Scientist: Which part of the target does this nanobody cover?

Colleague: A patch of strands, flanking helices and loops on a pyridoxamine 5'-phosphate oxidase family protein from Haloglomus. The structures and binding outcomes we discuss are all computer predictions, with nothing measured.

Scientist: The target sequence is: MSIHEIRESGTSRMTEEELGQLLTDQGVGVLGLAEGGLPYLLPLSFGYDGEEALYFVYLLFGPESRKEDLTERADLGRFVVYDAAAVHDWRSASLVGRFETVADDEWDDLRAAMENAWHPDLFSSAEPMRGIEGYRFEIESWTAIQQSE

The starting nanobody is: DVQLVESGGGLVQPGGSLRLSCAYSGSISGIFLVDWYRQAPGKERELVAGILLAIFQKADSTNYADSVKGRFTISRDSAKNTVYLQMNSLKPEDTAVYYCNAKGGKHRYGEDYWGQGTQVTVSS

Modelled complex:
């Protein structure tokens, strides 16, 4: 369904408060990062600070991490969060933001924001984990659309 | 000036049990992962078990090599800065020097710390 069709169908844009509720309710989304002409897409658990930032934690296995490399080089990233309960009962948000590495003294903020996050099994790899990195995603703009029955 | 000290190794009969301890002290800040490795004579060092400390999630998260699942349990006592490896149903193939490894520091990649190792010998 195109944006034009959405406007004509009676769907509505979400308010900032409704966006905040979606980000509080959900704990998983999809991060998009530019990689040449083909985007890199990464399903991710996230924390939300209730204001203008999301938080991510990357578990790093092996000597290289494509997600880490792309995130550290990114100017901007896109993060999509949605809740699709039914064909006429859904919420969707597309966020644009910038990354900052979370400093050691900011980890309490990250931990507080991650209360709703979903944490998968840590040892899904044959290789030892070499580290973890935290990122703060500063939301700069967003488009959010919903439909209710 | 970071130290990890393993203890609890020894000689035990097959089917027996041992509990290894890894006490960590010194200027390590932000320890987030503690692993146990082992190395048998003539073999490569291998990961046995790991515990990711609850620094961003509600509870510690653990994992095990397939060869020890169901027999070994990793746990910690945060009040004592100590991680334990409870080893049950020991087999001769568990004979090795067991090493504690910790990751931490000001930057979460920055440093691995290793203990000196403790010998575990399973022999009848």
């Amino acid at each position: 369904m195109s944006i034009h069709e959405i406007r004509e169908s009676g769907t509505s844009r979400m308010t900032e408060e409704e966006l905040g509720q979606l980000l509080t309710d959900q704990g998983v989304g999809v991060l998009g990062l530019a990689e040449g002409g083909l985007p890199y897409l990464l399903p991710l658990s996230f924390g939300y600070d209730g204001e203008e930032a999301l938080y991510f934690v990357y578990l790093l296995f092996g000597p290289e991490s494509r997600k880490e490399d792309l995130t550290e080089r990114a100017d901007l990233g896109r993060f999509v969060v949605y809740d699709a309960a039914a064909v006429h009962d859904w919420r969707s948000a597309s966020l644009v933001g910038r990354f900052e590495t979370v400093a050691d003294d900011e980890w309490d903020d990250l931990r507080a924001a991650m209360e709703n996050a979903w944490h998968p099994d840590l040892f899904s790899s044959a290789e030892p984990m070499r580290g973890i990195e935290g990122y703060r995603f500063e939301i700069e703009s967003w488009t959010a659309i919903q439909q209710s029955e | 000036d970071v130290q990890l000290v393993e203890s609890g190794g020894g000689l035990v009969q097959p089917g027996g049990s041992l509990r290894l301890s890894c006490a960590y002290s010194g200027s390590i800040s932000g320890i987030f992962l503690v692993d146990w490795y082992r190395q048998a004579p003539g073999k490569e060092r291998e990961l046995v078990a790991g515990i990711l400390l609850a620094i961003f999630q509600k509870a510690d998260s653990t994992n095990y090599a397939d060869s020890v699942k169901g027999r070994f349990t990793i746990s910690r006592d945060s009040a004592k800065n100590t991680v334990y490896l409870q080893m049950n149903s020991l087999k001769p193939e568990d004979t090795a020097v067991y090493y504690c490894n910790a990751k931490g520091g000001k930057h979460r990649y920055g440093e691995d710390y290793w203990g000196q190792g403790t010998q575990v010998t399973v022999s009848s």

Numbering is sequential along each chain, without an antibody scheme. Where does the binder sit at first?

Colleague: In CDR1, F32 and L33 lie against target M129, G131 and I132. In CDR2, F56 nestles among target V57, W107, H119 and I132. CDR3 reaches target R130 and E133, and the framework meets target F123. Each trial makes replacements in the binder and is compared with the running best, initially this design.

Scientist: Suppose the running best acquires L52T. Which way would binding move?

Colleague: Downward, the prediction says. L52 in CDR2 only grazes target M129, yet with threonine the model finds no reliable pose. A smaller, more polar side chain may support the loop less well.

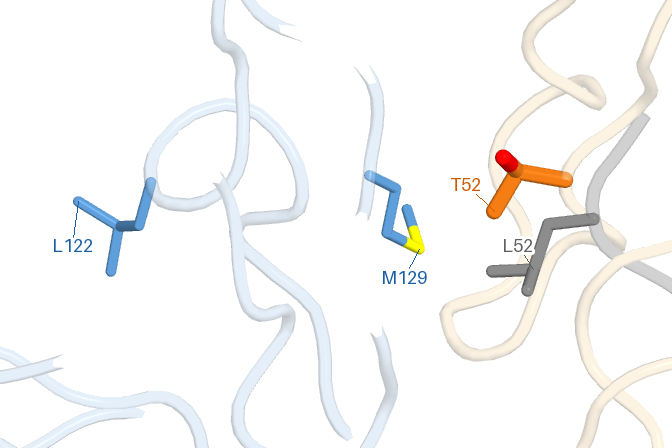
L52T near target L122 and M129, with the old side chain gray, the new one orange and target residues blue. The close-ups each come from a single predicted structure, whose polar contacts are dashed; the text follows the consensus of the predictions, so the two can differ.

Scientist: Does L52I reduce the binder's hold on the target?

Colleague: Yes, the predicted hold is reduced, and the pose is again uncertain. Isoleucine is as greasy as leucine, so polarity cannot explain both results. Both replacements branch next to the backbone, which suggests that shape matters here.

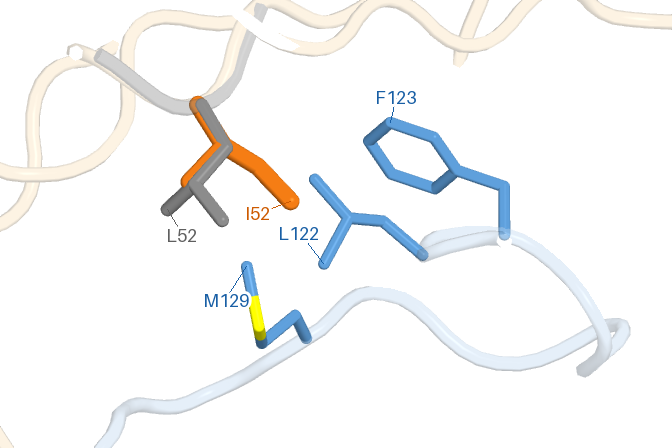
L52I laid onto the earlier design's pose, near target L122, F123 and M129.

Scientist: Does L33Y/F56Y tend to improve or spoil binding?

Colleague: It is predicted to improve it, and becomes the running best. Y33 keeps leucine's contact with target M129. Y56 still meets target V57 and H119, but trades W107 and I132 for M114. Binder L52 also gains contact with target L59, and binder K103 with M129. The fit may be snugger, though neither tyrosine can be credited alone.

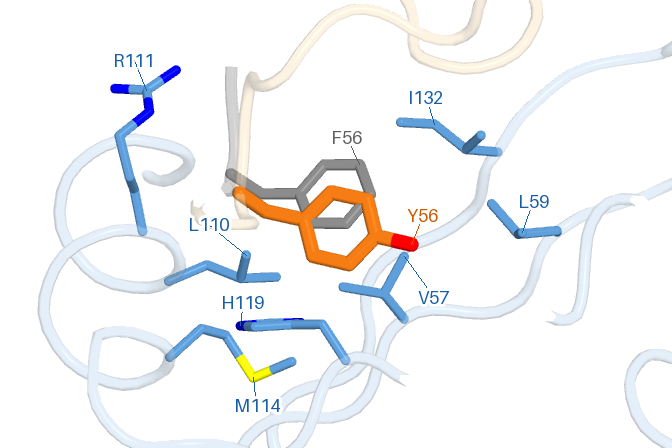
F56Y among target V57, L59, M114, H119 and I132.

Scientist: If we introduce H107T, should we expect improvement?

Colleague: No, expect a decline. H107 in CDR3 hydrogen-bonds to target D104, and with threonine no dependable pose emerges. The shorter side chain may be unable to reach that part of the target.

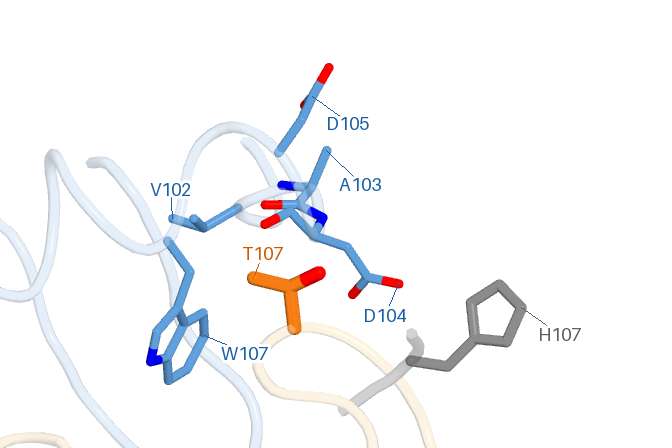
H107T laid onto the earlier design's pose, near target V102, D104 and W107.

Scientist: How does Y33L/Y56L alter recognition of the target?

Colleague: Predicted recognition worsens greatly, with no credible placement of the binder. Y33 lies against target M129, and Y56 against V57, M114 and H119. Since the starting design accommodates L33, I suspect the loss of the ring at 56, where leucine offers less surface to fill the pocket.

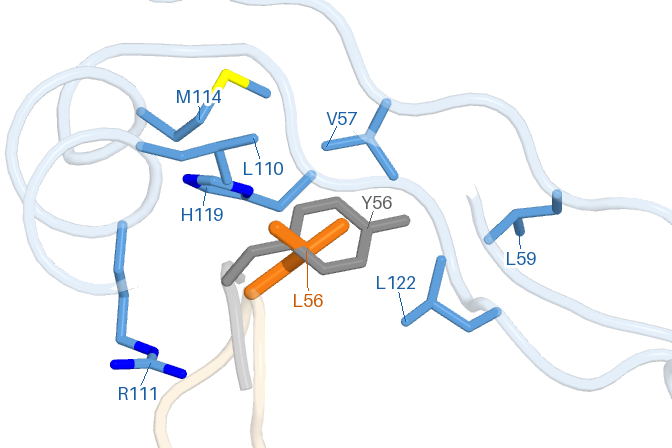
Y56L among target V57, L59, M114 and H119.

Scientist: Would you estimate that H107Y/G110N improves, impairs or maintains binding?

Colleague: It likely maintains it, so the running best stays. Y107 exchanges the hydrogen bond to target D104 for contact with T101 and V102, while N110, like glycine, just brushes target R130. Binder I55 gains contact with target W107, and binder R108 loses its salt bridge to E133. These may cancel out, and the D104 bond appears replaceable.

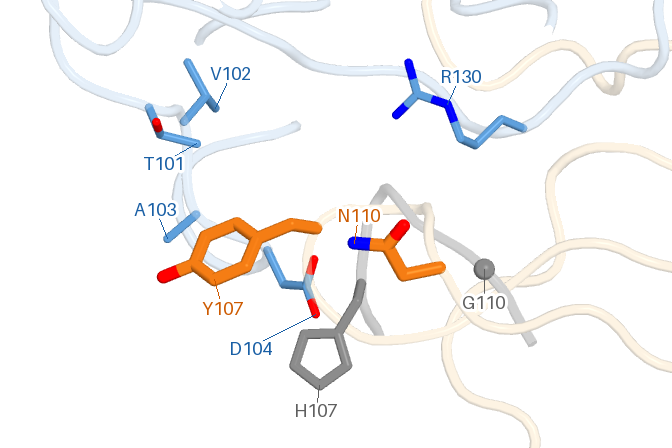
H107Y/G110N near target T101, V102, D104 and R130.

Scientist: If the running best acquires K58R/Y109D, where does binding go?

Colleague: Sharply downward, by prediction, and the pose is unresolved. K58 in CDR2 lightly touches target E115 and H119, and Y109 in CDR3 skims R130, I132 and E133. Arginine preserves the charge, whereas aspartate puts a negative one near target glutamates. Repulsion is plausible, but the replacements are not separated.

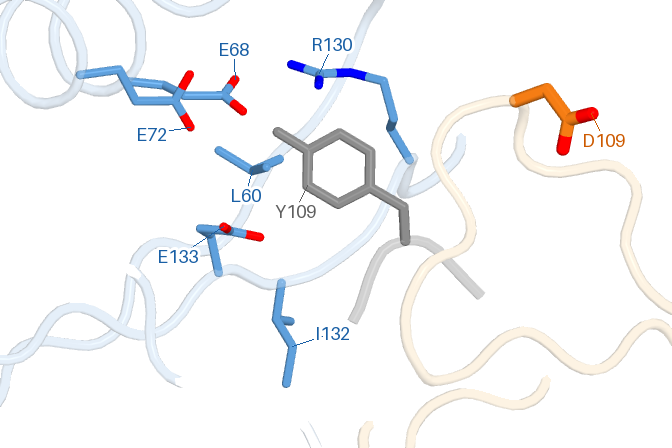
Y109D laid onto the earlier design's pose, near target E68, E72, R130 and E133.

Scientist: Does K103R loosen the binder's hold?

Colleague: Yes, the modelled hold is far weaker, without a trustworthy pose. K103 in CDR3 lies along target M129 and R130 and hydrogen-bonds to the M129 backbone. Arginine is also positive, but its broad, flat tip may not fit where lysine's slim one does.

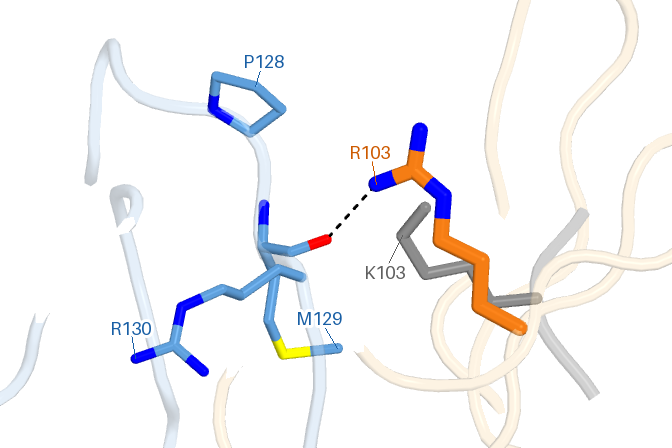
K103R beside target P128, M129 and R130.

Scientist: Would G50W/I55D improve binding or spoil it?

Colleague: It is expected to spoil it badly, leaving no convincing complex. Both sit in CDR2. G50 has no stable target contact, while I55 touches target I132 and makes a backbone hydrogen bond with R111. Tryptophan could crowd the binder itself, and aspartate brings charge to a greasy spot. Either might be responsible.

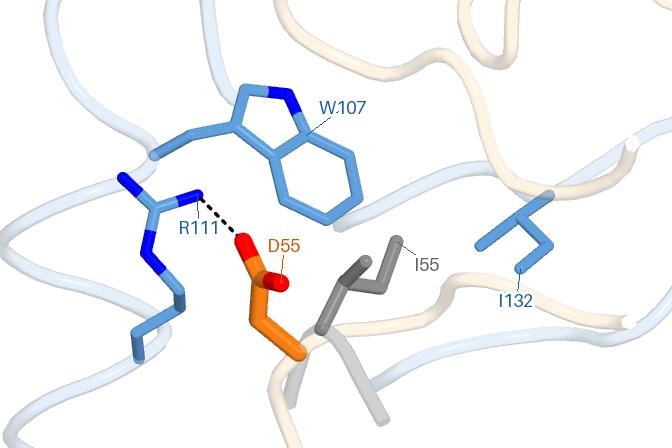
I55D near target W107, R111 and I132.

Scientist: Should we expect improvement from Y33L/Q57T/K106L?

Colleague: Yes, improvement is expected, and all of it carries forward. L33 touches target F123 as well as M129, and T57 keeps glutamine's contact with H119. Where K106 grazes target D104, L106 rests against target W107, which binder I55 now also engages.

Some polar links go, including binder K103's bond to the M129 backbone and binder R108's salt bridge to E133, although R108 gains a backbone hydrogen bond with target R130. Better hydrophobic contact may outweigh the losses, but no single replacement is isolated.

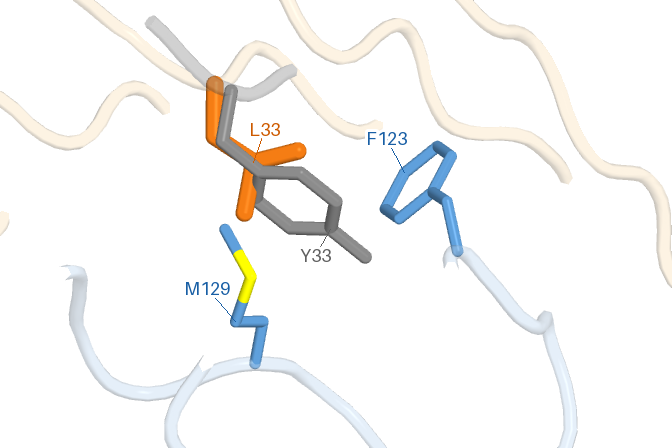
Y33L beside target F123 and M129.

Scientist: What does L33G/R108S do to recognition?

Colleague: It becomes far worse in the prediction, with no settled pose. In the running best, R108 in CDR3 forms salt bridges with target E68 and E72 and backbone hydrogen bonds with R130 and E133. Serine lacks the reach and charge for those bridges, and glycine removes L33's cover of target F123 and M129. Both losses could matter.

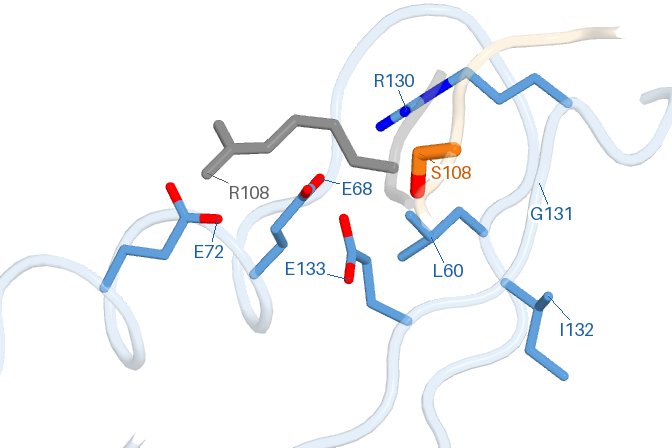
R108S near target E68, E72, R130 and E133.

Scientist: What is your estimate for F32L/Y56K/T57I?

Colleague: It likely impairs binding severely, and the model cannot place the binder with confidence. F32 covers target M129, G131 and I132, Y56 sits among V57, L59, H119 and I132, and T57 touches H119. Both rings disappear and lysine brings charge to a largely hydrophobic pocket, so there are several possible causes.

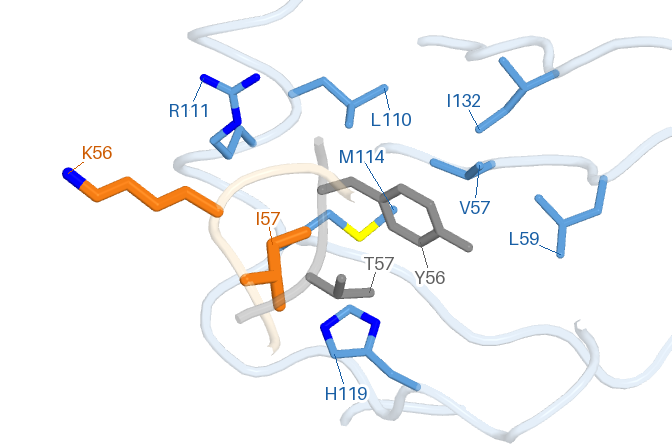
Y56K/T57I laid onto the earlier design's pose, near target V57, L59, H119 and I132.

Scientist: Which direction would binding take with F32G/I55L?

Colleague: Steeply downward, most likely, with the pose in doubt. Glycine strips away the ring over target M129, G131 and I132. Leucine reshapes I55, which leans on target W107 and makes backbone hydrogen bonds with W107 and R111. The missing ring is the larger chemical change, but leucine may contribute.

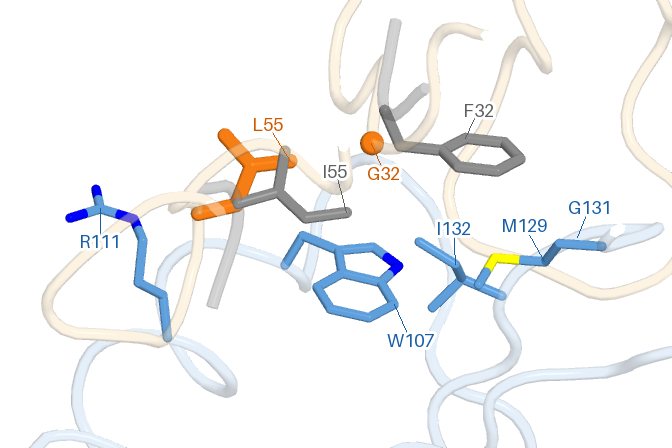
F32G/I55L near target W107, R111, M129, G131 and I132.

Scientist: Does L106Y weaken the hold on the target?

Colleague: No, the predicted hold is about the same, and leucine stays. Tyrosine keeps the contact with target W107 and adds D104. This CDR3 position seems to have room for a ring without benefiting from it.

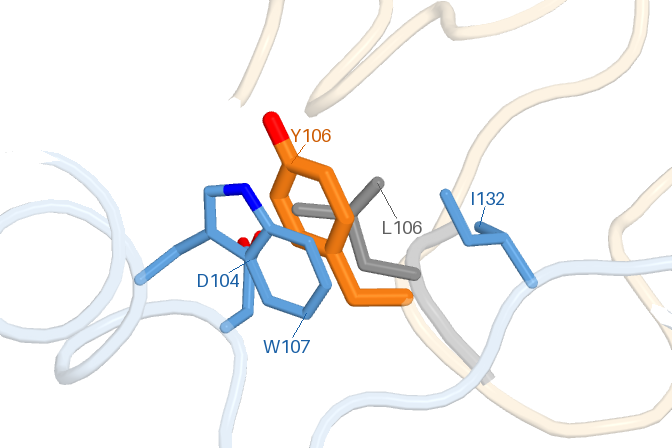
L106Y beside target D104, W107 and I132.

Scientist: Does L53F/G110P tend to help or harm binding?

Colleague: It helps in the prediction, giving a new running best. Position 53 in CDR2 has no lasting target contact with either residue. G110 only skims target R130 and G131, whereas P110 sits against them and may stiffen CDR3. Binder L106 and H107 gain contacts with target D104, binder L52 shifts from target L59 to I132, and binder F32 and Y56 lose G131 and I132 respectively. Proline offers the more visible explanation, but F53 could act indirectly.

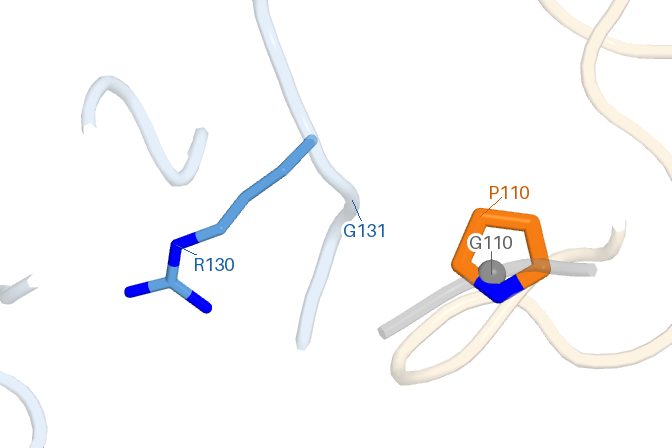
G110P beside target R130 and G131.

Scientist: If we introduce G104A, should the binder improve?

Colleague: Yes, improvement is expected, and alanine is kept. Neither residue at this CDR3 position holds a steady target contact. Elsewhere, framework L47 gains target A126 and E127 and binder F32 gains M129, while binder L52 loses M129 and I132 and binder L106 loses D104. That exchange does not clearly explain the gain. Alanine may restrict the loop to a favorable shape.

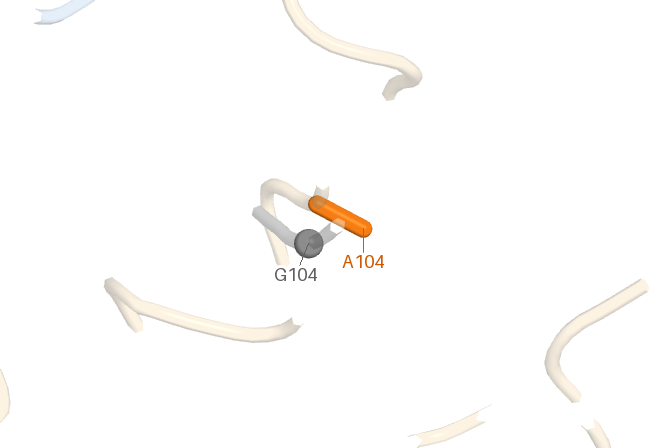
G104A, with no target residue close enough to be drawn.

Scientist: How does Y56F/H107S/E111Y change recognition?

Colleague: Predicted recognition worsens. F56 keeps target V57, H119 and I132 but swaps L59 for M114. S107 retains histidine's backbone-to-backbone hydrogen bond with target I132, and position 111 in CDR3 has no steady target contact either way. Binder L52 regains target M129, but binder F32 loses it, L47 loses E127, and I55 loses its backbone bond with W107. The cost seems dispersed, and I cannot assign it to one replacement.

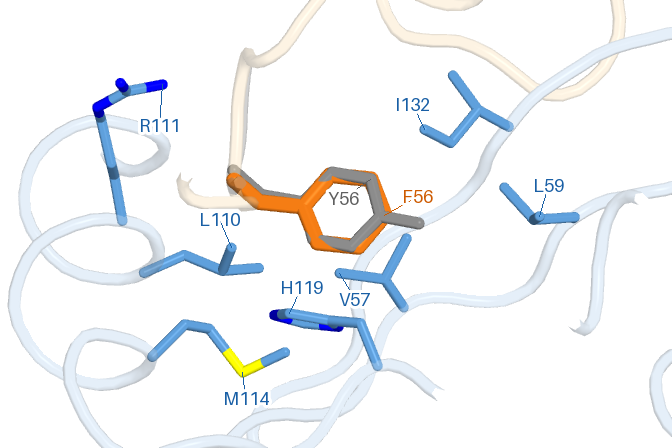
Y56F among target V57, L59, M114, H119 and I132.

Scientist: Would F32L/P110H improve, impair or maintain binding?

Colleague: It likely impairs it greatly, and the pose shifts. F32 rests on target M129 and I132, but leucine only glances off I132. Histidine gives up proline's contact with target R130 and G131. Binder H107 gains target E133, while binder L47 loses A126 and E127 and Y56 loses H119. Weakening both holds on the same strand may let the binder slide.

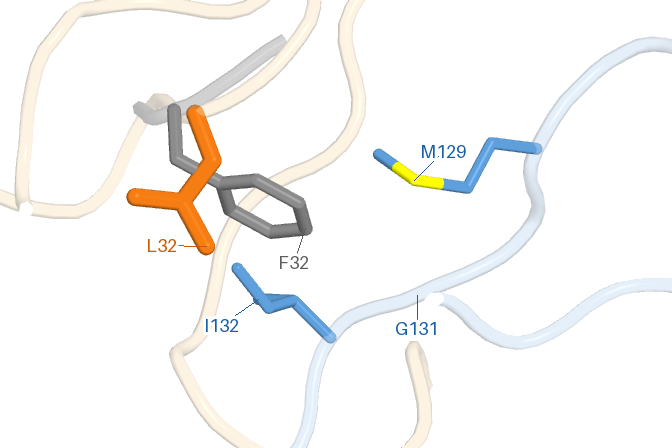
F32L near target M129, G131 and I132.

Scientist: Which design is best overall?

Colleague: The one carrying L53F/F56Y/Q57T/G104A/K106L/G110P. Its predicted binding is far better than the start's, and its interface is modelled with confidence.

Its sequence is: DVQLVESGGGLVQPGGSLRLSCAYSGSISGIFLVDWYRQAPGKERELVAGILFAIYTKADSTNYADSVKGRFTISRDSAKNTVYLQMNSLKPEDTAVYYCNAKAGLHRYPEDYWGQGTQVTVSS

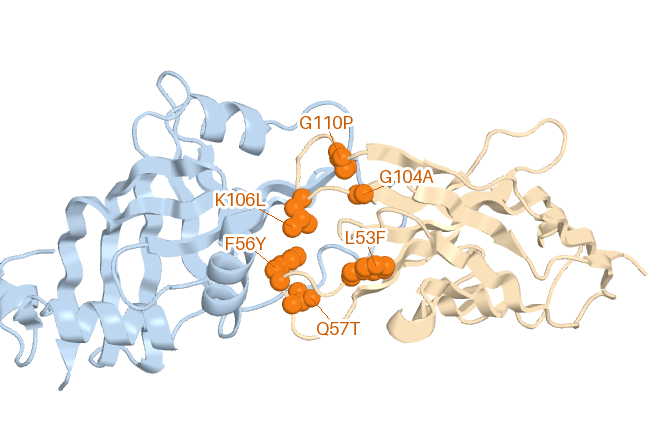
The final complex, with the target pale blue, the binder pale orange and side chains that differ from the start as orange spheres.

Scientist: So what does this target want from a binder?

Colleague: The predictions favor hydrophobic cover, with F32 and L33 over target F123, M129 and I132, an aromatic at 56 among target V57, L59 and H119, and I55 and L106 against target W107. Framework L47 and N63 meet the target loop from F123 to P128.

In CDR3, they favor R108 reaching target E68 and E72, backbone hydrogen bonds to target I132, a slim lysine at 103, and the less flexible A104 and P110.

They disfavor threonine or isoleucine at 52, arginine at 103 and threonine at 107. On the weaker evidence of combined replacements, they also argue against removing the rings at 32 and 56, shortening R108, or putting charge at 55, 56 or 109.